The target is an anti-sigma factor antagonist from Micrococcaceae.

Target sequence: MQFEVEPTGGDGAVIRLSGRLNMIAAPLFRELVTRIVDQEGRTRIVVDLAGTDFMDSTGLGALISGLKTTRLAGGDLRIAQACAGGTCGGHDR

Starting nanobody, numbered sequentially along its chain: EVQLVESGGGLVQPGGSLRLSCAASGSDFDDNAMAWYRQAPGKGRELVAGILLYDYKLYADSVKGRFTISRDNAKNTLYLQMNSLRPEDTAVYYCAFHRPDGDSDDDKTYWGQGTLVTVSS

Predicted complex (target, then binder):
């Protein structure tokens, strides 16, 4: 699992995931989101799942935790590249 | 306590369809994610589809375009419409309820007992 972080705008970031989001990667993702929010003040995060080919319950839990962390800080976490339109799922507007 | 009851599994021919249901009951449904997972013999339990906050929907690559996840909030029921089924979709399917908590990591995940889907001639 690799994470690439790209700052966007004044308070945003894109996190690009590659590989498997499992019980090993999930805590690393949680820590990364917390650091981006708390230390960098970036509260509007987009998570790009295009490179993620596996997820289990710990992986999904990490995404949910990231949503909560960003919302508590007054921001948002959105998921990109997971699906578009009616074939998979939606984006935020 | 959250309780989850899956139904709708069964034997179906390749190319067929099934609709799984998961009735959820319990005390708290705010800000919750629900998902379907599946486990084939000798494999780990993997995410099939999930509904997160803001109605974000996620699908495993292997089911994109064939499966549709939905939720009926009035009935507190999660659905998985499975179309164009193939033998590799054979697994026990589990409903899961993910309760994010402000101070609890790994969150409480509640599991149903599972419903078997067999895709075979």
């Amino acid at each position: 699992m690799q994470f690439e972080v790209e700052p966007t705008g004044g308070d945003g970031a894109v996190i690009r995931l590659s590989g498997r989001l499992n019980m090993i990667a999930a805590p690393l993702f949680r820590e990364l989101v917390t650091r981006i929010v708390d230390q960098e003040g970036r509260t509007r995060i987009v998570v790009d799942l295009a490179g993620t080919d596996f997820m289990d319950s710990t992986g999904l839990g990490a995404l949910i935790s990231g949503l909560k962390t960003t919302r508590l800080a007054g921001g948002d976490l959105r998921i990109a590249q997971a699906c578009a339109g009616g074939t998979c799922g939606g984006h935020d507007r | 306590e959250v309780q989850l009851v899956e139904s709708g599994g069964g034997l179906v021919q390749p190319g067929g369809s099934l609709r799984l249901s998961c009735a959820a009951s319990g005390s708290d449904f705010d800000d919750n994610a629900m998902a379907w997972y599946r486990q084939a013999p000798g494999k780990g339990r993997e995410l099939v589809a999930g509904i997160l906050l803001y109605d974000y929907k996620l699908y495993a690559d292997s089911v994109k375009g064939r499966f549709t996840i939905s939720r009926d909030n009035a009935k507190n029921t999660l659905y998985l419409q499975m179309n164009s089924l193939r033998p590799e979709d054979t697994a026990v399917y589990y409903c899961a309820f993910h309760r994010p908590d402000g101070d609890s990591d790994d969150d409480k995940t509640y599991w149903g007992q599972g419903t078997l889907v067999t895709v075979s001639s």

All structures and binding outcomes here come from computer predictions, and none has been measured.

## Design 1: L58H

The CDR2 replacement L58H is predicted to bind more weakly than the starting nanobody. The leucine rests against I79 on a target strand, whereas the histidine meets target M55 in a shifted pose. Binder A33 gains a contact with target L60, but the framework suffers: Y37 leaves target D56, E46 leaves target F54, and L47 loses its backbone hydrogen bond with M55. A polar ring probably suits this greasy patch poorly. The start remains the working design.

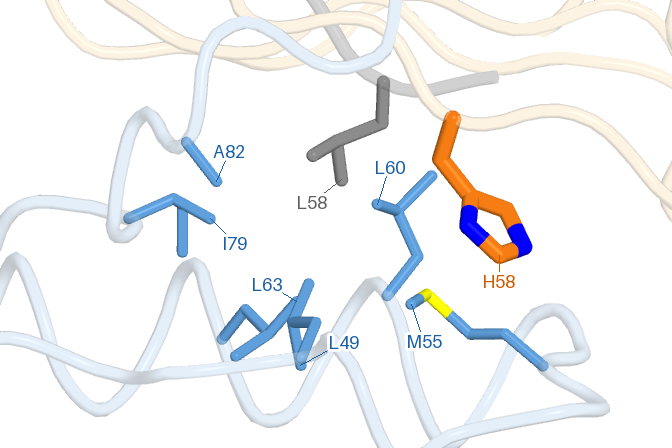
L58H near target M55, L60 and I79, with the old side chain in gray, the new one in orange and target residues in blue. In every panel, a dashed line is a polar contact in that particular model; the text follows the consensus of the predictions, so the two can differ.

## Design 2: Y54Q

With Y54Q, also in CDR2, the nanobody is far less likely to bind, by the model. The tyrosine lies against L67 and R71 on a target helix and hydrogen-bonds to R71. The glutamine variant cannot be placed reliably, so its contacts are unknown. A flexible polar side chain may be a poor substitute for the ring's nonpolar surface. Y54 stays.

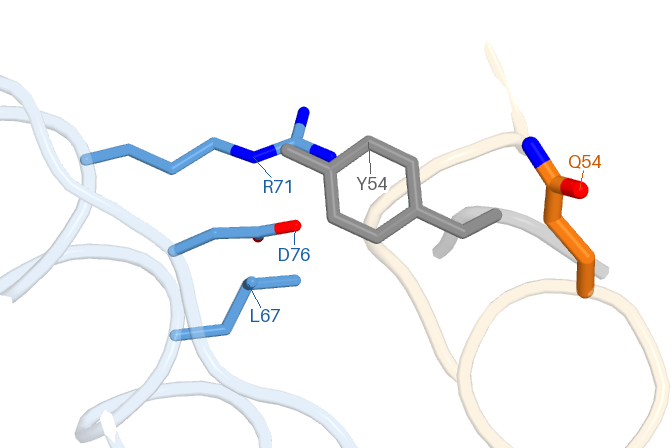
Y54Q with target L67, R71 and D76.

## Design 3: Y54V

Y54V is predicted to be neutral. Valine keeps no consistent contact with the target, and binder L52 also loses touch with target L67. The tyrosine's contacts, including its hydrogen bond, therefore seem dispensable, and their loss alone cannot account for the glutamine result. The working design is unchanged.

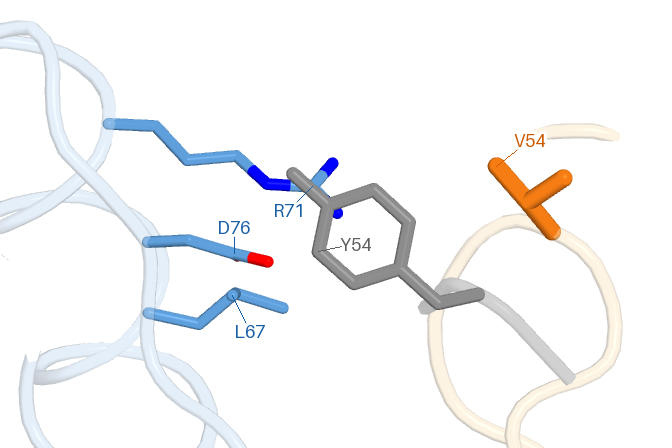
Y54V with target L67, R71 and D76.

## Design 4: Y54R

Y54R is predicted to diminish binding. The model finds no dependable pose to compare with the tyrosine's contacts at target L67 and R71. Repulsion from R71 is plausible, but uncharged glutamine fares worse still, so polarity may be the broader problem. The replacement is dropped.

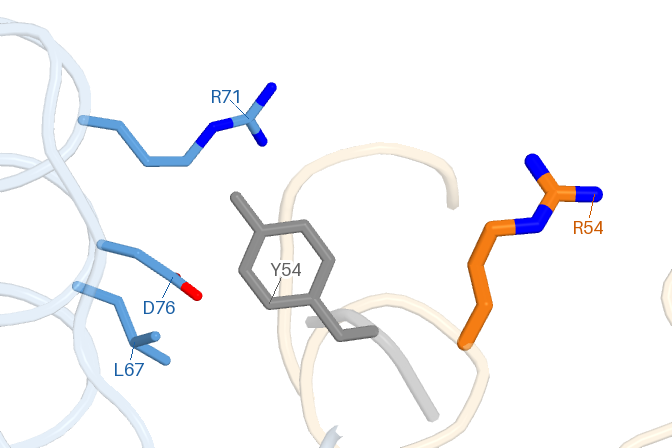
Y54R laid onto the earlier design's pose, with target L67, R71 and D76.

## Design 5: D107S

In CDR3, D107S leaves predicted binding about the same. Neither aspartate nor serine holds a lasting contact with the target, so this negative charge appears to contribute little. Binder Y56 loses its contact with target I79 at no evident cost. D107 is retained.

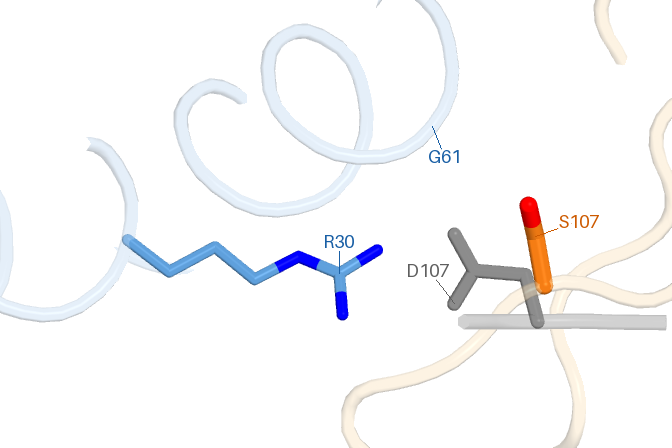
D107S with target R30 and G61.

## Design 6: D31E

The CDR1 replacement D31E is also predicted to be neutral. Glutamate carries the same charge one carbon farther out, but like the aspartate it finds no regular partner on the target. The starting sequence is still the working design.

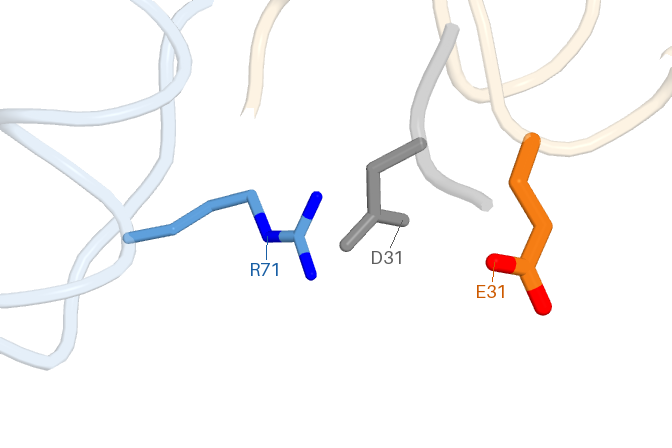
D31E with target R71.

## Design 7: Y56R

The nanobody carrying Y56R in CDR2 is predicted to bind more tightly. The tyrosine lies against R78 and I79 on the target strand. Arginine instead forms a salt bridge with target D76 and a hydrogen bond to the backbone of target L77, both well suited to its long, positively charged side chain. These apparently outweigh the like charge of nearby R78 and a lost contact between binder L52 and target L67. Y56R enters the working design.

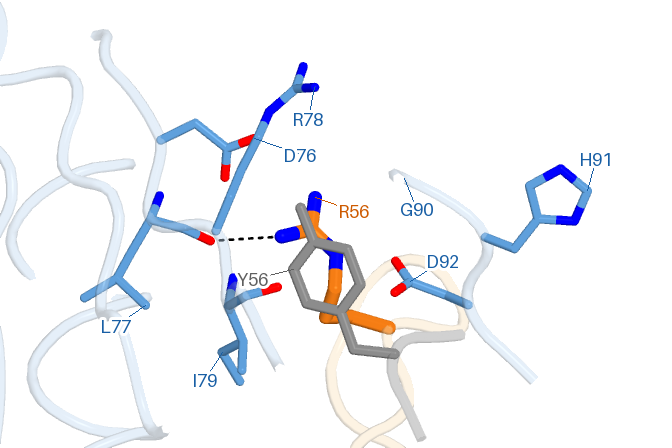
Y56R with target D76, L77, R78 and I79.

## Design 8: G102P

Adding G102P in CDR3 makes no appreciable difference to predicted binding. Neither residue settles against the target. Proline restricts a backbone far more than glycine does, so the loop seems to tolerate stiffening here without profiting from it. The working design keeps G102.

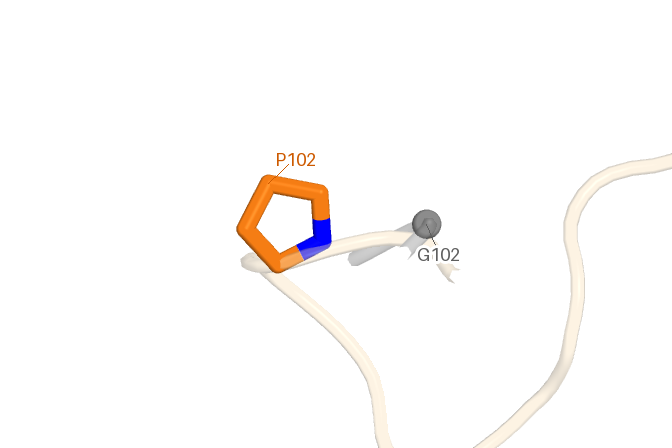
G102P, with the old binder laid onto the new pose and no target residue close enough to draw.

## Design 9: Y54T

Y54T is predicted to be strongly deleterious. In the working design the tyrosine touches target R71, while threonine makes no sustained contact. Valine is almost the same size and also lacks contacts, yet is neutral in the model, so the contacts do not explain the gap. A dislike of polar replacements would fit all four variants, although only this one is made alongside R56. Y54 remains.

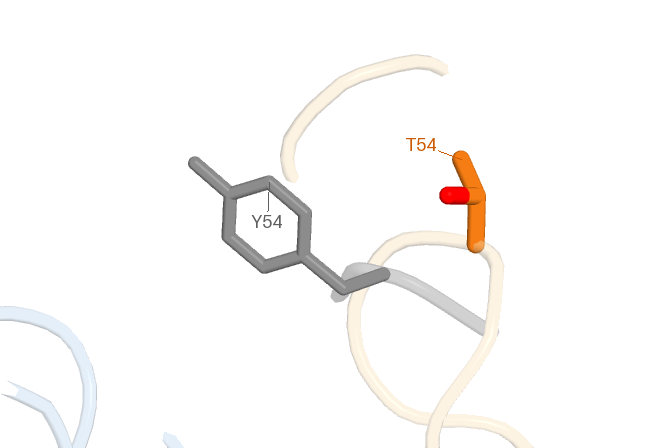
Y54T, with the old binder laid onto the new pose and no target residue near enough to show.

## Design 10: L52Y

The model makes binding much less likely with L52Y in CDR2. The leucine sits against L60 and I64, a hydrophobic stretch of the target helix, and the tyrosine variant has no trustworthy pose. A larger ring tipped with a hydroxyl may not fit the space that leucine fills. L52 is kept.

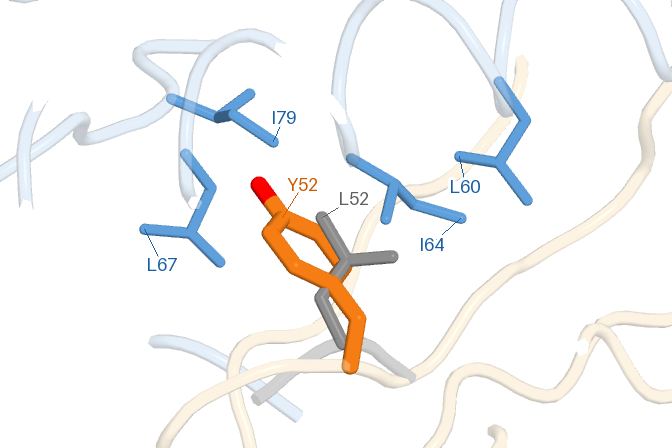
L52Y laid onto the earlier design's pose, with target L60, I64, L67 and I79.

## Design 11: Y59D

Y59D, in CDR2, is predicted to be neutral. Both residues hydrogen-bond through their backbone to target Q81, and aspartate adds a salt bridge with R93 in a target loop. Meanwhile, binder framework residue K64 loses its contact with Q81 and its hydrogen bond to the backbone of target A82. The gain and losses may cancel, which is why a new salt bridge should be judged together with its surroundings. The replacement is not carried forward.

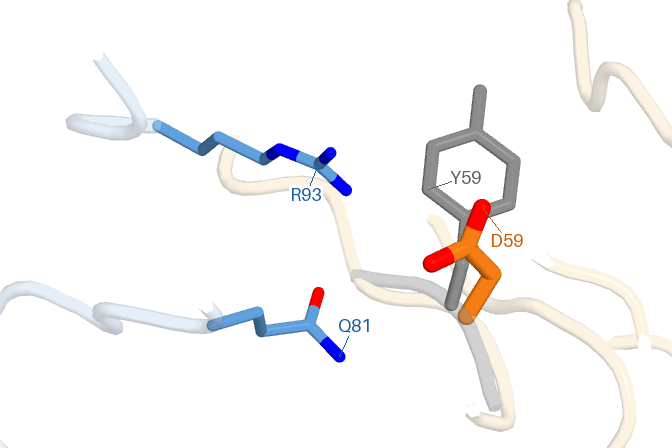
Y59D with target Q81 and R93.

## Design 12: D107Y

Predicted binding holds roughly steady with D107Y. The aspartate only grazes target R30 and G61, whereas tyrosine reaches target I64 and S65, and binder D106 gains a salt bridge with R30. These additions bring no clear benefit. Together with the serine result, this suggests a permissive position. The working design is unchanged.

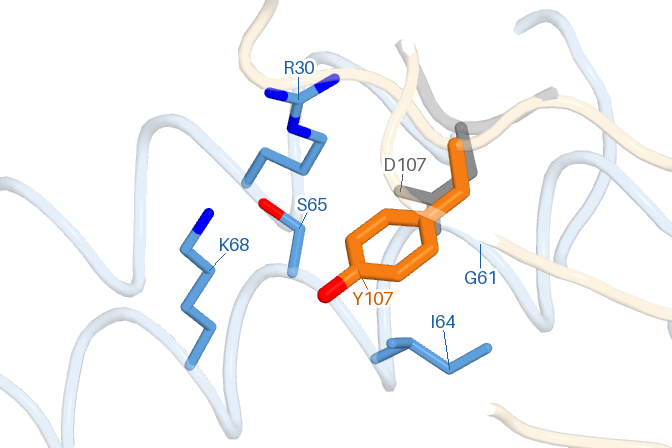
D107Y with target R30, G61, I64 and S65.

## Design 13: T109V

T109V, in CDR3, is predicted to boost binding. Threonine and valine each just brush target S57, so the contacts offer no explanation. Exchanging a hydroxyl for a methyl group preserves the branched shape and might favor the loop's bound conformation, but that is conjecture. The working design now carries Y56R+T109V.

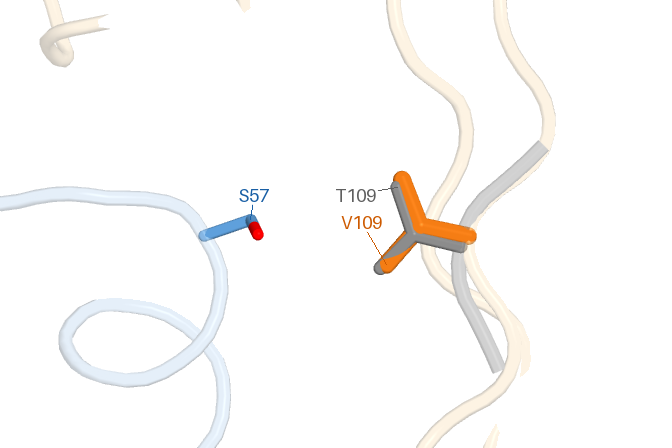
T109V with target S57.

## Design 14: L58F

L58F is predicted to bind much more weakly. In the working design the leucine contacts target M55, and phenylalanine extends this to target I79 and Q81. Over in CDR3, however, the backbone of binder D105 loses its hydrogen bond to target R30. The ring may be too bulky to let the rest of the nanobody seat properly. Since histidine is also unfavorable, shape probably matters here as well as hydrophobicity. L58 stays.

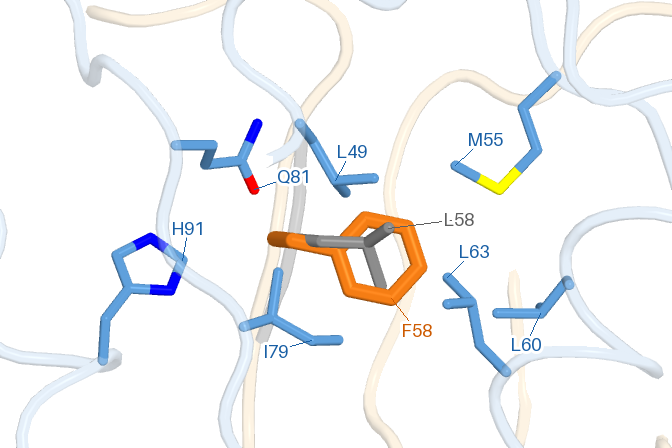
L58F with target M55, I79 and Q81 among the surrounding residues.

## Design 15: H98F

The CDR3 replacement H98F is predicted to diminish binding sharply. Both rings touch target S57, L60 and I64. In the framework, binder Y37 gains a hydrogen bond to the backbone of S57, while binder L47 loses contact with L60. Such modest changes do not readily explain so large an effect, though histidine's smaller size or polar nitrogens may matter. The working design retains H98.

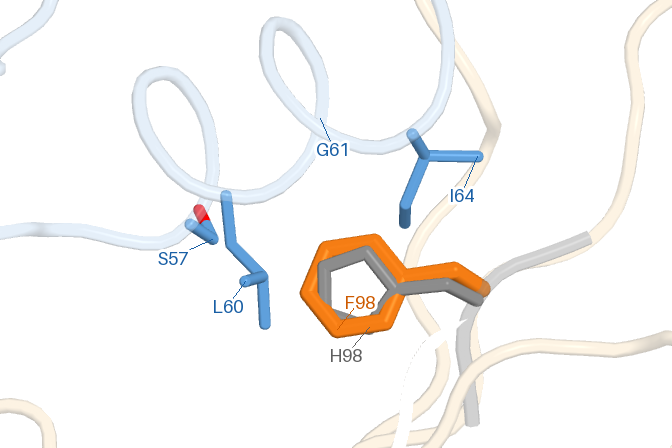
H98F with target S57, L60, G61 and I64.

## Design 16: L52T

With L52T, the nanobody is far less likely to bind, by the model. The leucine covers target L60 and I64, and the threonine variant yields no reliable arrangement. Threonine is shorter and more polar, so it probably cannot fill this hydrophobic site. Taken with the tyrosine result, this suggests a need for a nonpolar side chain of about leucine's size. The replacement is discarded.

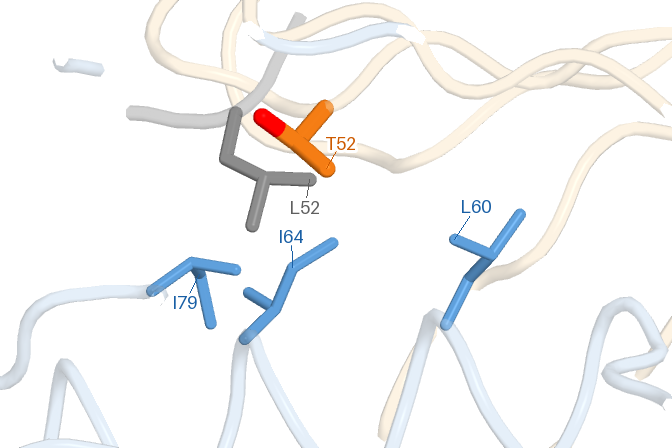
L52T with target L60, I64 and I79.

## What the target favors

The best design overall is Y56R+T109V. It has a confidently modelled interface and is predicted to bind much more tightly than the start.

Final sequence: EVQLVESGGGLVQPGGSLRLSCAASGSDFDDNAMAWYRQAPGKGRELVAGILLYDRKLYADSVKGRFTISRDNAKNTLYLQMNSLRPEDTAVYYCAFHRPDGDSDDDKVYWGQGTLVTVSS

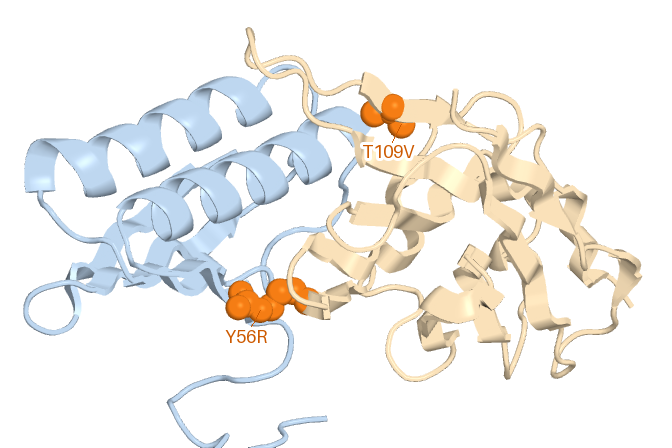
The final complex, with the target in pale blue, the binder in pale orange and the side chains changed from the start as orange spheres.

The modelled interface centers on the target helix running from S57 to R71, which meets binder A33, L52, L53, Y54 and H98. Beside it, framework residues Y37, E46, L47 and W111 engage target F54 through S57, including a backbone hydrogen bond between L47 and M55. These framework positions, A33 and L53 are never varied, so their side-chain preferences remain untested.

The predictions favor leucine at binder position 52, against target L60 and I64, and at position 58, against target M55. They prefer histidine to phenylalanine at 98. Position 54 accepts tyrosine or valine. At 56, they favor an arginine that reaches target D76 and the L77 backbone, and at 109 they favor valine, for reasons the contacts do not reveal. The replacements tried at binder positions 31, 59, 102 and 107 make little difference.

The changes to avoid, by these predictions, are rings at 52 or 58, threonine at 52, phenylalanine at 98, and glutamine, arginine or threonine at 54. Extra contacts alone are a poor guide, since Y59D, D107Y and L58F all add some without improving predicted binding.